Engineer: The target is a bacterial MoaD family protein, with this sequence: MLIKYFADVRQLSGCEDQPWTKAAPTLRELLEGLGAQHGAGFRERVFSGQELSPTIIILVNGHHVAHLQGLQTKLGPEDTVAIFPMVAGG

The starting minibinder is: SSLKERLSKEQWRRLVRIAEEALEEAEEQGIDDPDTAMSKIVQKLLAELKDPEEFQKKTRVLLEIKDEEEFESAKEFVREIVRVGRE

Predicted complex (target, then binder):
């Protein structure tokens, strides 16, 4: 699968687009694997405790994960996961 | 490829308006980064669109536009969204 990072999430990951070939049957397992790879700063940006941070938007093939099964959303090898911050202000 | 055909004329007009609003906000904040512009557009789409399928179609189009070239600024990215929507 392909992981896309945006804005401050990209800065924390150190890359723009990343192939991911490790087992990640759900979004939670993917994000835990990315946190282990990118470090505590990335994990703390994406998670708030055991839940997805309310200031992070994740798309799976363009679908917002709140329209799917959230962290339990199943993933496959052909999926694209895009990770965006909510941008303050407005 | 036919990115324009993926959305109706009305869907393109709404996407263009949202993209232009996001650019205006970014410029007011002194932000020129195209990734920040993309993030603002996605955030605005999520707030304004209640139909998950319309949301998904628009985010797919935005991701494909952003992938087709490297943009140096938020303004260049939004200008390309406008150009594709008119084509």
């Amino acid at each position: 699968m392909l992981i896309k990072y945006f804005a401050d999430v990209r800065q924390l990951s150190g890359c723009e687009d990343q192939p991911w070939t490790k087992a990640a049957p759900t979004l939670r397992e993917l994000l835990e694997g990315l946190g282990a790879q990118h470090g505590a700063g990335f994990r703390e940006r994406v998670f708030s405790g055991q839940e997805l941070s309310p200031t992070i938007i994740i798309l799976v093939n363009g679908h917002h994960v709140a329209h799917l099964q959230g962290l339990q959303t199943k993933l496959g090898p052909e999926d694209t996961v895009a990770i965006f911050p909510m941008v303050a202000g407005g | 490829s036919s990115l324009k055909e993926r959305l109706s004329k009305e869907q393109w007009r709404r996407l263009v308006r949202i993209a232009e609003e996001a650019l205006e906000e970014a410029e007011e904040q002194g932000i020129d980064d195209p990734d920040t512009a993309m993030s603002k557009i996605v955030q605005k789409l999520l707030a304004e669109l209640k139909d998950p399928e319309e949301f998904q179609k628009k985010t797919r189009v935005l991701l494909e536009i952003k992938d087709e070239e490297e943009f140096e600024s938020a303004k260049e990215f939004v200008r390309e969204i406008v150009r594709v929507g008119r084509e």

Analyst: All structures and binding effects here are inferred by computation, not observed.

Engineer: The first step changes the binder with Ser39→Ala and Glu54→Asp. What happens?

Analyst: Ser39, in helix 3, grazes target Phe6, Ala7, Phe84, Pro85 and Val87; Glu54 has no stable contact. The pair is predicted to bind better and becomes the parent sequence. Ala39 packs against target Phe84 while Asp54 stays unengaged, so a methyl probably suits this nonpolar patch better than a hydroxyl.

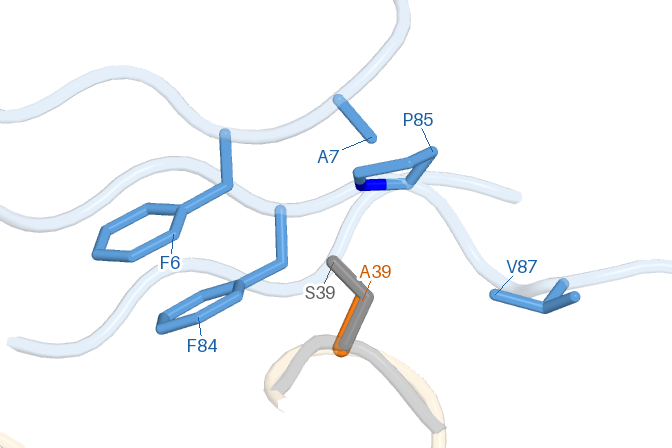
Ser39→Ala beside target Phe6, Phe84 and Val87, with the old side chain gray, the new one orange and target residues blue. Here and below, any dashes link polar atoms that lie close in one sampled model; the text goes by what most predictions agree on, which may be fewer bonds.

Engineer: What about Asp35→Ile, Ala39→Glu and Phe55→Tyr?

Analyst: Asp35 meets target Phe6 and Ala7 and forms a salt bridge with Arg10; Phe55 rests on target Leu59 and His64. This ranks far worse, with no reliable binding arrangement. Losing the bridge or burying a charge beside target Phe84 could be responsible.

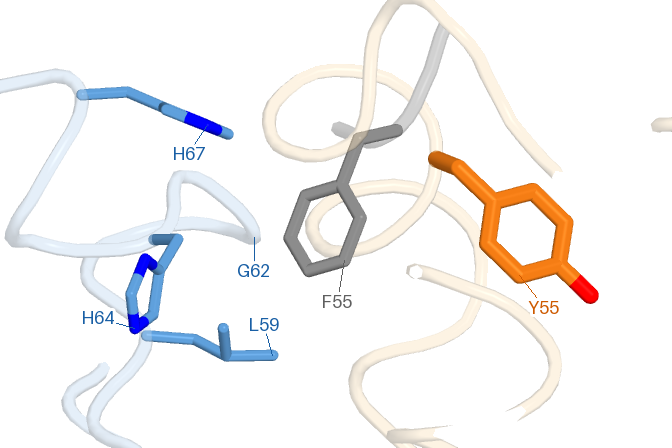
Phe55→Tyr, overlaid on the parent's pose, near target Leu59 and His64.

Engineer: And Ile31→Leu, Ala39→Tyr and Arg60→Leu?

Analyst: Ile31, in a loop, brushes target Val87, and Arg60 lies against target Asn61 and Gly62. Predicted binding is much worse, and the placement is uncertain. Tyrosine may be too large for alanine's space.

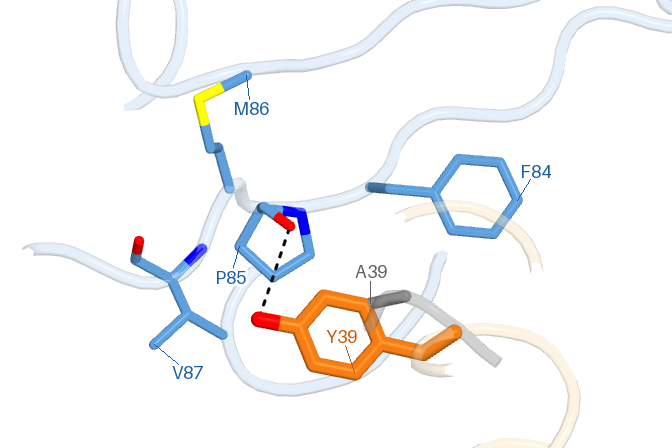
Ala39→Tyr near target Phe84, Pro85 and Val87.

Engineer: Suppose we combine Asp35→Ala and Ala39→Phe?

Analyst: These positions face target Arg10 and Phe84, respectively. Affinity is expected to fall sharply, again without a dependable pose. The missing charge and the added bulk are both plausible causes.

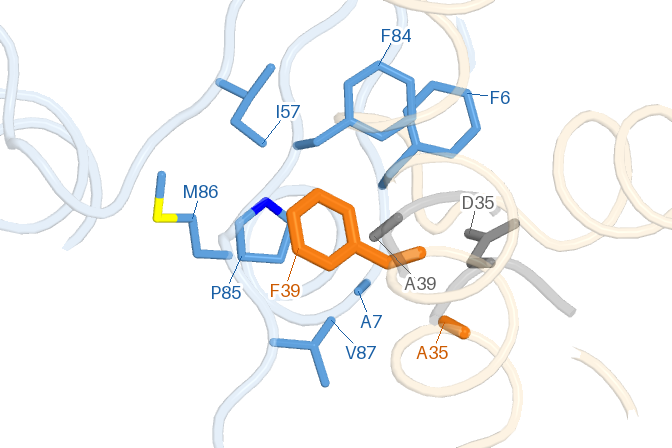
Ala39→Phe and Asp35→Ala, overlaid on the parent's pose, near target Phe6, Ala7 and Phe84.

Engineer: How do Asp33→Lys, Lys66→Trp and Ala74→Pro fare?

Analyst: Only Lys66, in helix 4, has steady contact, touching target Phe6 near the like-charged Arg10. The set is expected to enhance affinity and becomes the parent sequence. Trp66 packs on target Phe6, Lys33 skims target Gln11, and Pro74 makes no contact. Binder Asp35 gains a hydrogen bond to target Ala7's backbone, though Leu63 leaves target Phe6. Replacing a repelled charge with an aromatic ring plausibly helps, but that change isn't isolated.

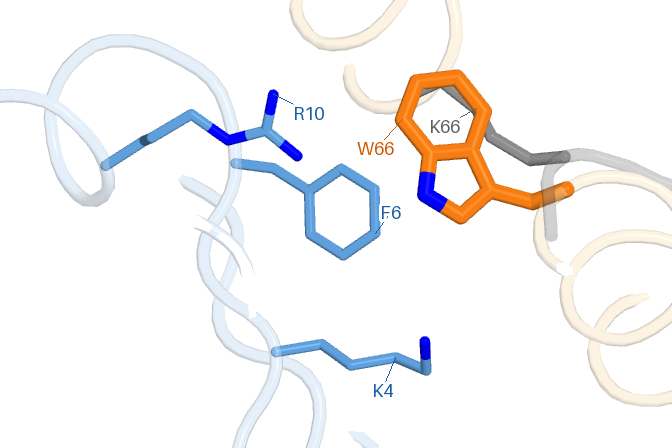
Lys66→Trp near target Lys4, Phe6 and Arg10.

Engineer: Next are Gly85→Ala and Arg86→Asn.

Analyst: Both sit in helix 5, without lasting target contact. The variant ranks about the same, and neither replacement engages the target. The parent stays.

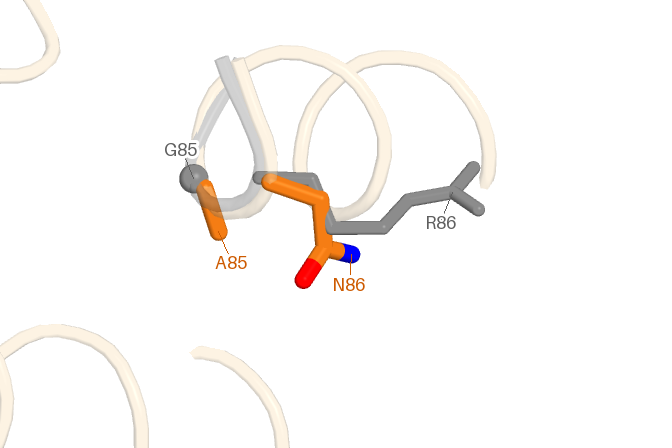
Gly85→Ala and Arg86→Asn, with no target residue nearby.

Engineer: What if Arg86→Asn comes with Thr59→Ser?

Analyst: Thr59, in helix 4, touches target Leu59 and Gly62 and hydrogen-bonds to the latter's backbone. Predicted binding hardly moves. Serine loses target Leu59 but keeps the bond, suggesting that threonine's methyl is dispensable.

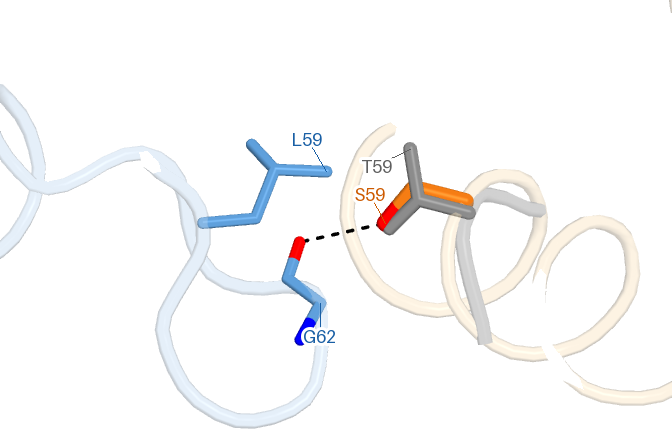
Thr59→Ser beside target Leu59 and Gly62.

Engineer: And Thr59→Ser with Lys4→Arg and Glu10→Arg?

Analyst: Unlike Thr59, binder Lys4 and Glu10 have no regular partner on the target. This ranks level with the parent. Neither arginine finds one, and Ser59 again preserves the bond to target Gly62.

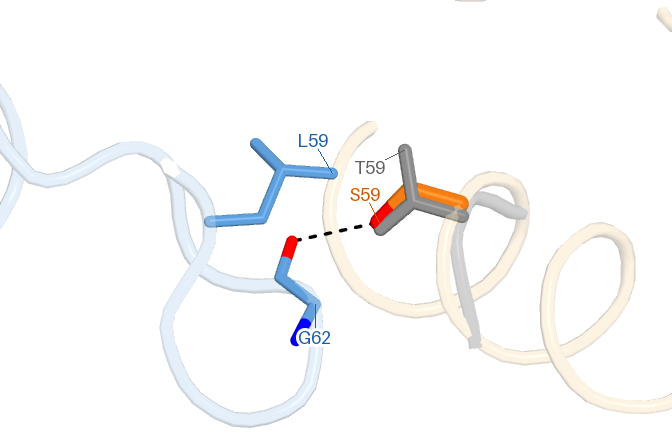
Thr59→Ser with target Leu59 and Gly62.

Engineer: What comes of Glu25→Ser, Pro52→Leu and Trp66→Lys?

Analyst: Glu25 grazes target Gly90, Pro52 leans on target His67, and Trp66 covers target Phe6. The result is predicted to bind far worse. Ser25 and Leu52 keep their predecessors' contacts, but Lys66 loses the ring packing and puts positive charge near target Arg10. That supports a role for tryptophan, although replacing the rigid proline could also contribute.

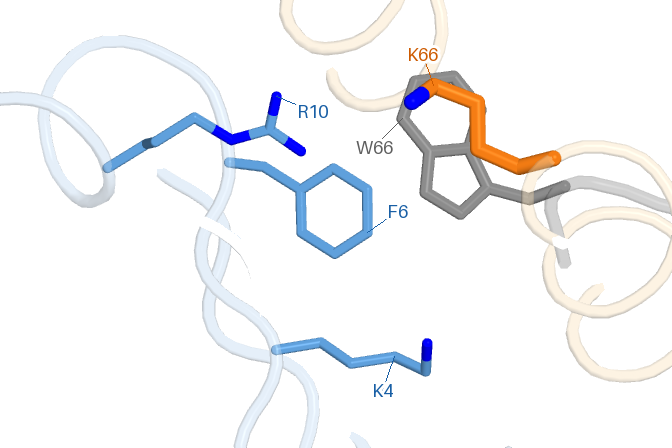
Trp66→Lys near target Phe6 and Arg10.

Engineer: Consider Phe55→Ala, Thr59→Tyr and Arg60→Phe.

Analyst: These helix 4 residues cover target Leu59, Asn61, Gly62 and His64. A large loss of affinity is expected. Ala55 loses its contacts, Phe60 retains target Asn61, and Tyr59 reaches target Phe84 but forfeits the bond to Gly62. The new rings apparently cannot replace the lost packing and hydrogen bond.

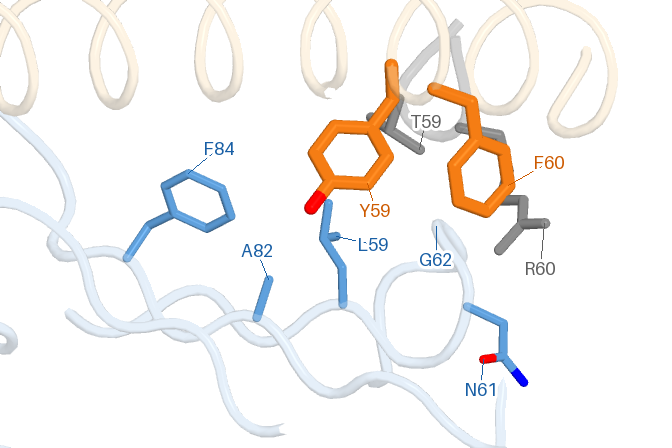
Thr59→Tyr and Arg60→Phe near target Leu59, Asn61, Gly62 and Phe84.

Engineer: How about Glu10→Arg with Arg86→Asn?

Analyst: Neither binder residue holds a target contact. The ranking is essentially unchanged, and both replacements remain outside the interface.

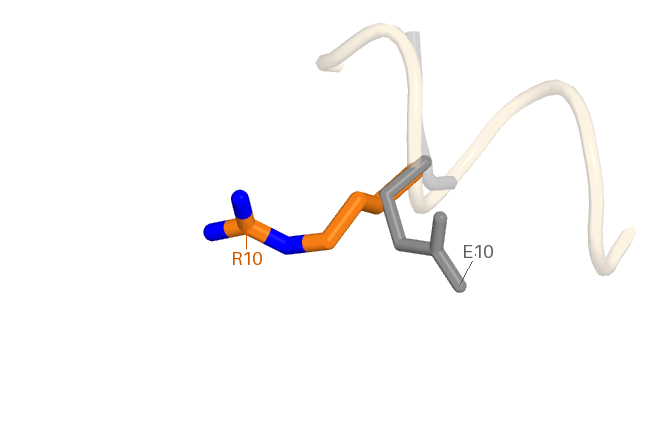
Glu10→Arg, with no target residue nearby.

Engineer: Then Thr36→Val, Lys40→Leu and Arg60→Lys?

Analyst: Thr36 and Lys40, in helix 3, touch target Val87, Thr36 also meets target Ala7, and Arg60 borders target Asn61 and Gly62. The variant is predicted to bind about as well as the parent. Val36 and Leu40 keep the same partners, while Lys60's contacts fade. Extra hydrophobicity here seems to add little.

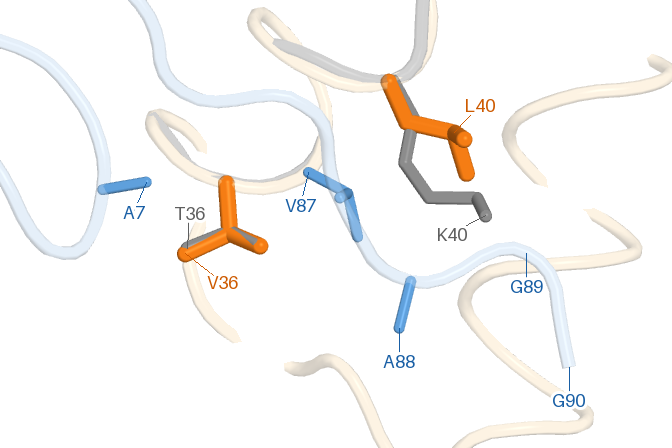
Thr36→Val and Lys40→Leu near target Ala7 and Val87.

Engineer: What do Gln29→Asn, Ala39→Ile and Leu46→His do?

Analyst: Gln29 hydrogen-bonds to target Gly89's backbone, Ala39 meets target Phe84, and Leu46 packs against target Ile57 and His64. Together the changes rank much worse. The shorter Asn29 loses contact, and His46 loses target Ile57. Ile39 adds target Pro85 and Val87, yet neighbouring binder Thr36 loses its packing, so the branched side chain may wedge the surfaces apart.

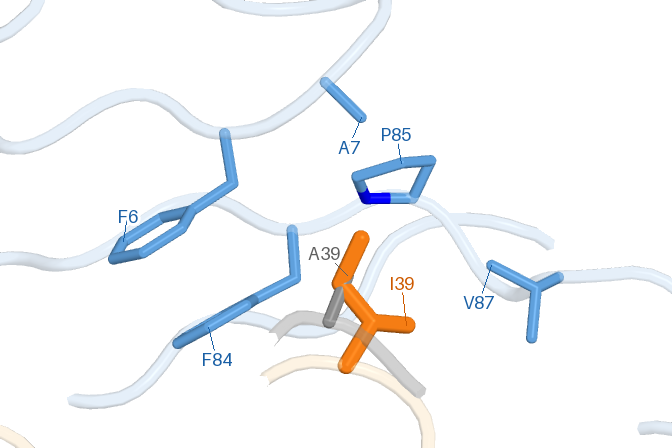
Ala39→Ile near target Phe84, Pro85 and Val87.

Engineer: And Asp35→Glu, Ala39→Lys and Gln43→Leu?

Analyst: Asp35 and Ala39 engage the target's Arg10 and Phe84 region, while Gln43 touches target Met86 and hydrogen-bonds to Val87's backbone. These changes are expected to reduce affinity greatly. Glu35 keeps the salt bridge but loses target Phe6 and Ala7, and Lys39 trades target Phe84 for Pro85. Leu43 adds packing on target Ile57 but cannot make glutamine's bond. The salt bridge alone seems insufficient without the close fit around it.

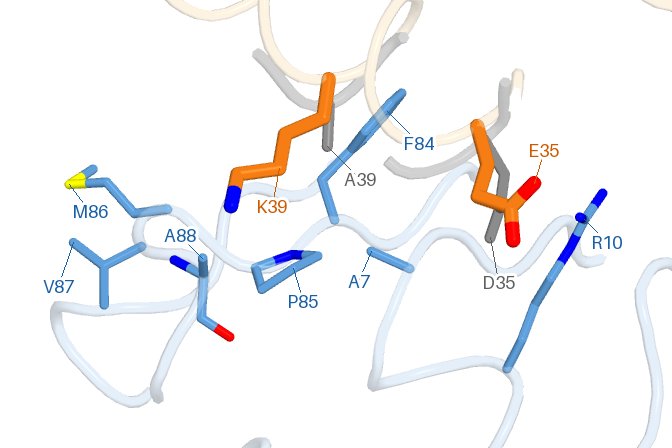
Ala39→Lys and Asp35→Glu near target Arg10, Phe84 and Pro85.

Engineer: What follows from Leu46→Gln, Gln56→Tyr and Asp67→Trp?

Analyst: Leu46 sits on target Ile57 and His64, Gln56 bonds to target Asn61's backbone, and Asp67 pairs with target Lys4, near Asp17. The combination is predicted to bind far worse. Gln46 gains a hydrogen bond to target His64, Tyr56 loses glutamine's bond, and Trp67 swaps the salt bridge for packing on target Lys4 and Thr80. Losing that bridge and putting a polar group against target Ile57 may outweigh the additions.

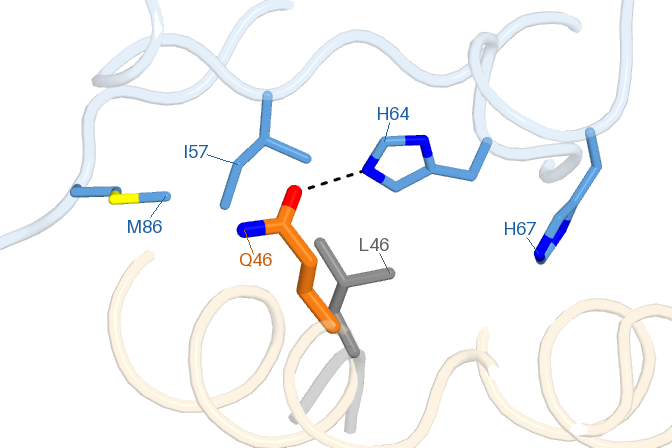
Leu46→Gln near target Ile57 and His64.

Engineer: Do Ser2→Arg and Glu87→Gln matter?

Analyst: They lie at opposite ends of the binder, with no steady target contact. No real change in affinity is predicted, and the new residues make no contact either.

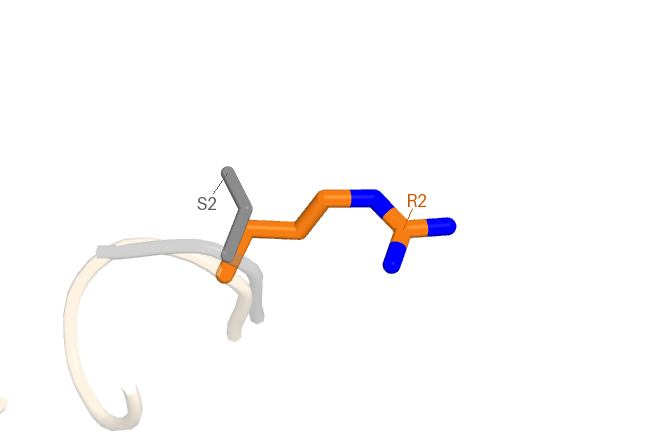
Ser2→Arg, with no target residue nearby.

Engineer: What about Glu87→Gln with Leu3→Ile?

Analyst: Leu3, in helix 1, is also outside the interface. The pair ranks alongside the parent. Neither replacement engages the target, and binder Arg60 slips off target Asn61 without apparent cost.

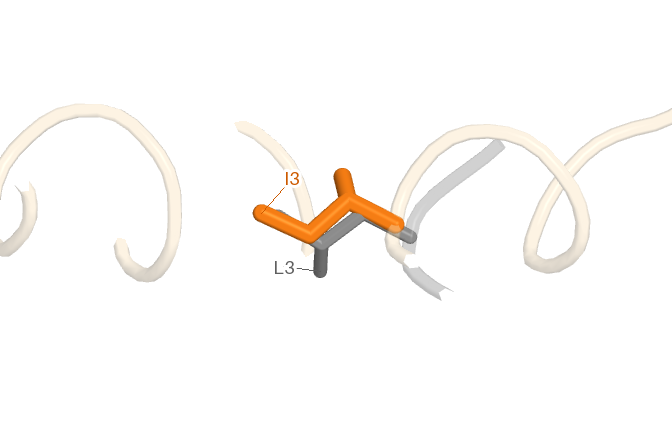
Leu3→Ile, with no target residue nearby.

Engineer: And Glu25→Gln, Gln56→Arg and Arg60→Thr?

Analyst: Glu25 skims target Gly90, while Gln56 and Arg60 line the target's loop from Asn61 to His63. Predicted binding is similar. Gln25 loses contact, Thr60 only grazes the loop, and Arg56 keeps its packing without the bond to target Asn61. That bond therefore looks dispensable.

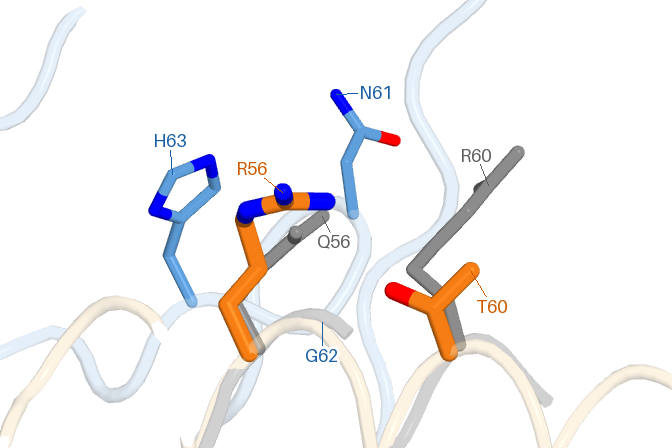
Gln56→Arg and Arg60→Thr near target Asn61, Gly62 and His63.

Engineer: Which design comes out best overall?

Analyst: The parent sequence from step five, which is predicted to bind better than the start. It carries Asp33→Lys, Ser39→Ala, Glu54→Asp, Lys66→Trp and Ala74→Pro: SSLKERLSKEQWRRLVRIAEEALEEAEEQGIDKPDTAMAKIVQKLLAELKDPEDFQKKTRVLLEIWDEEEFESPKEFVREIVRVGRE

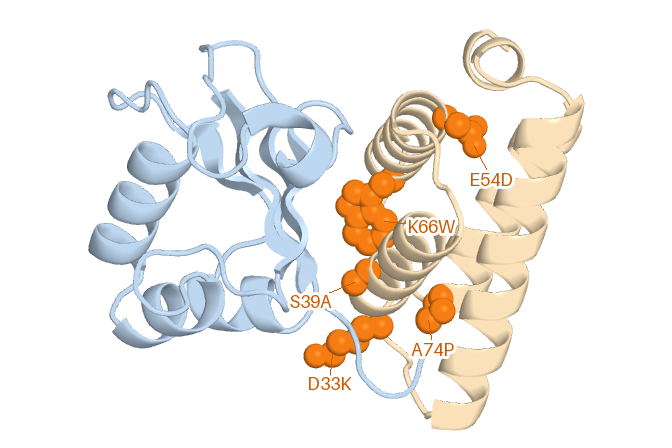
The final complex, with the target pale blue, the binder pale orange and side chains that differ from the start as orange spheres.

Engineer: So what does this target want from a binder?

Analyst: The predictions favor close nonpolar packing by helices 3 and 4, edged with polar contacts. Binder position 39 suits a small residue against target Phe84, flanked by Met38 and Val42; every larger replacement ranks far worse, though always alongside other changes. Position 66 favors tryptophan on target Phe6 over lysine near Arg10. Binder Leu46 and Phe55 supply hydrophobic cover for target Ile57, Leu59 and His64.

The favored designs also keep binder Asp35 and Asp67 paired with target Arg10 and Lys4, Gln29 and Gln43 bonded to the target's C-terminal backbone, and a small hydroxyl side chain at 59 facing target Gly62. Binder positions 36, 40, 56 and 60 tolerate some variation, as do the chain ends. The predictions argue against crowding position 39, stripping the hydrophobic cover, or trading those salt bridges and hydrogen bonds for bulk.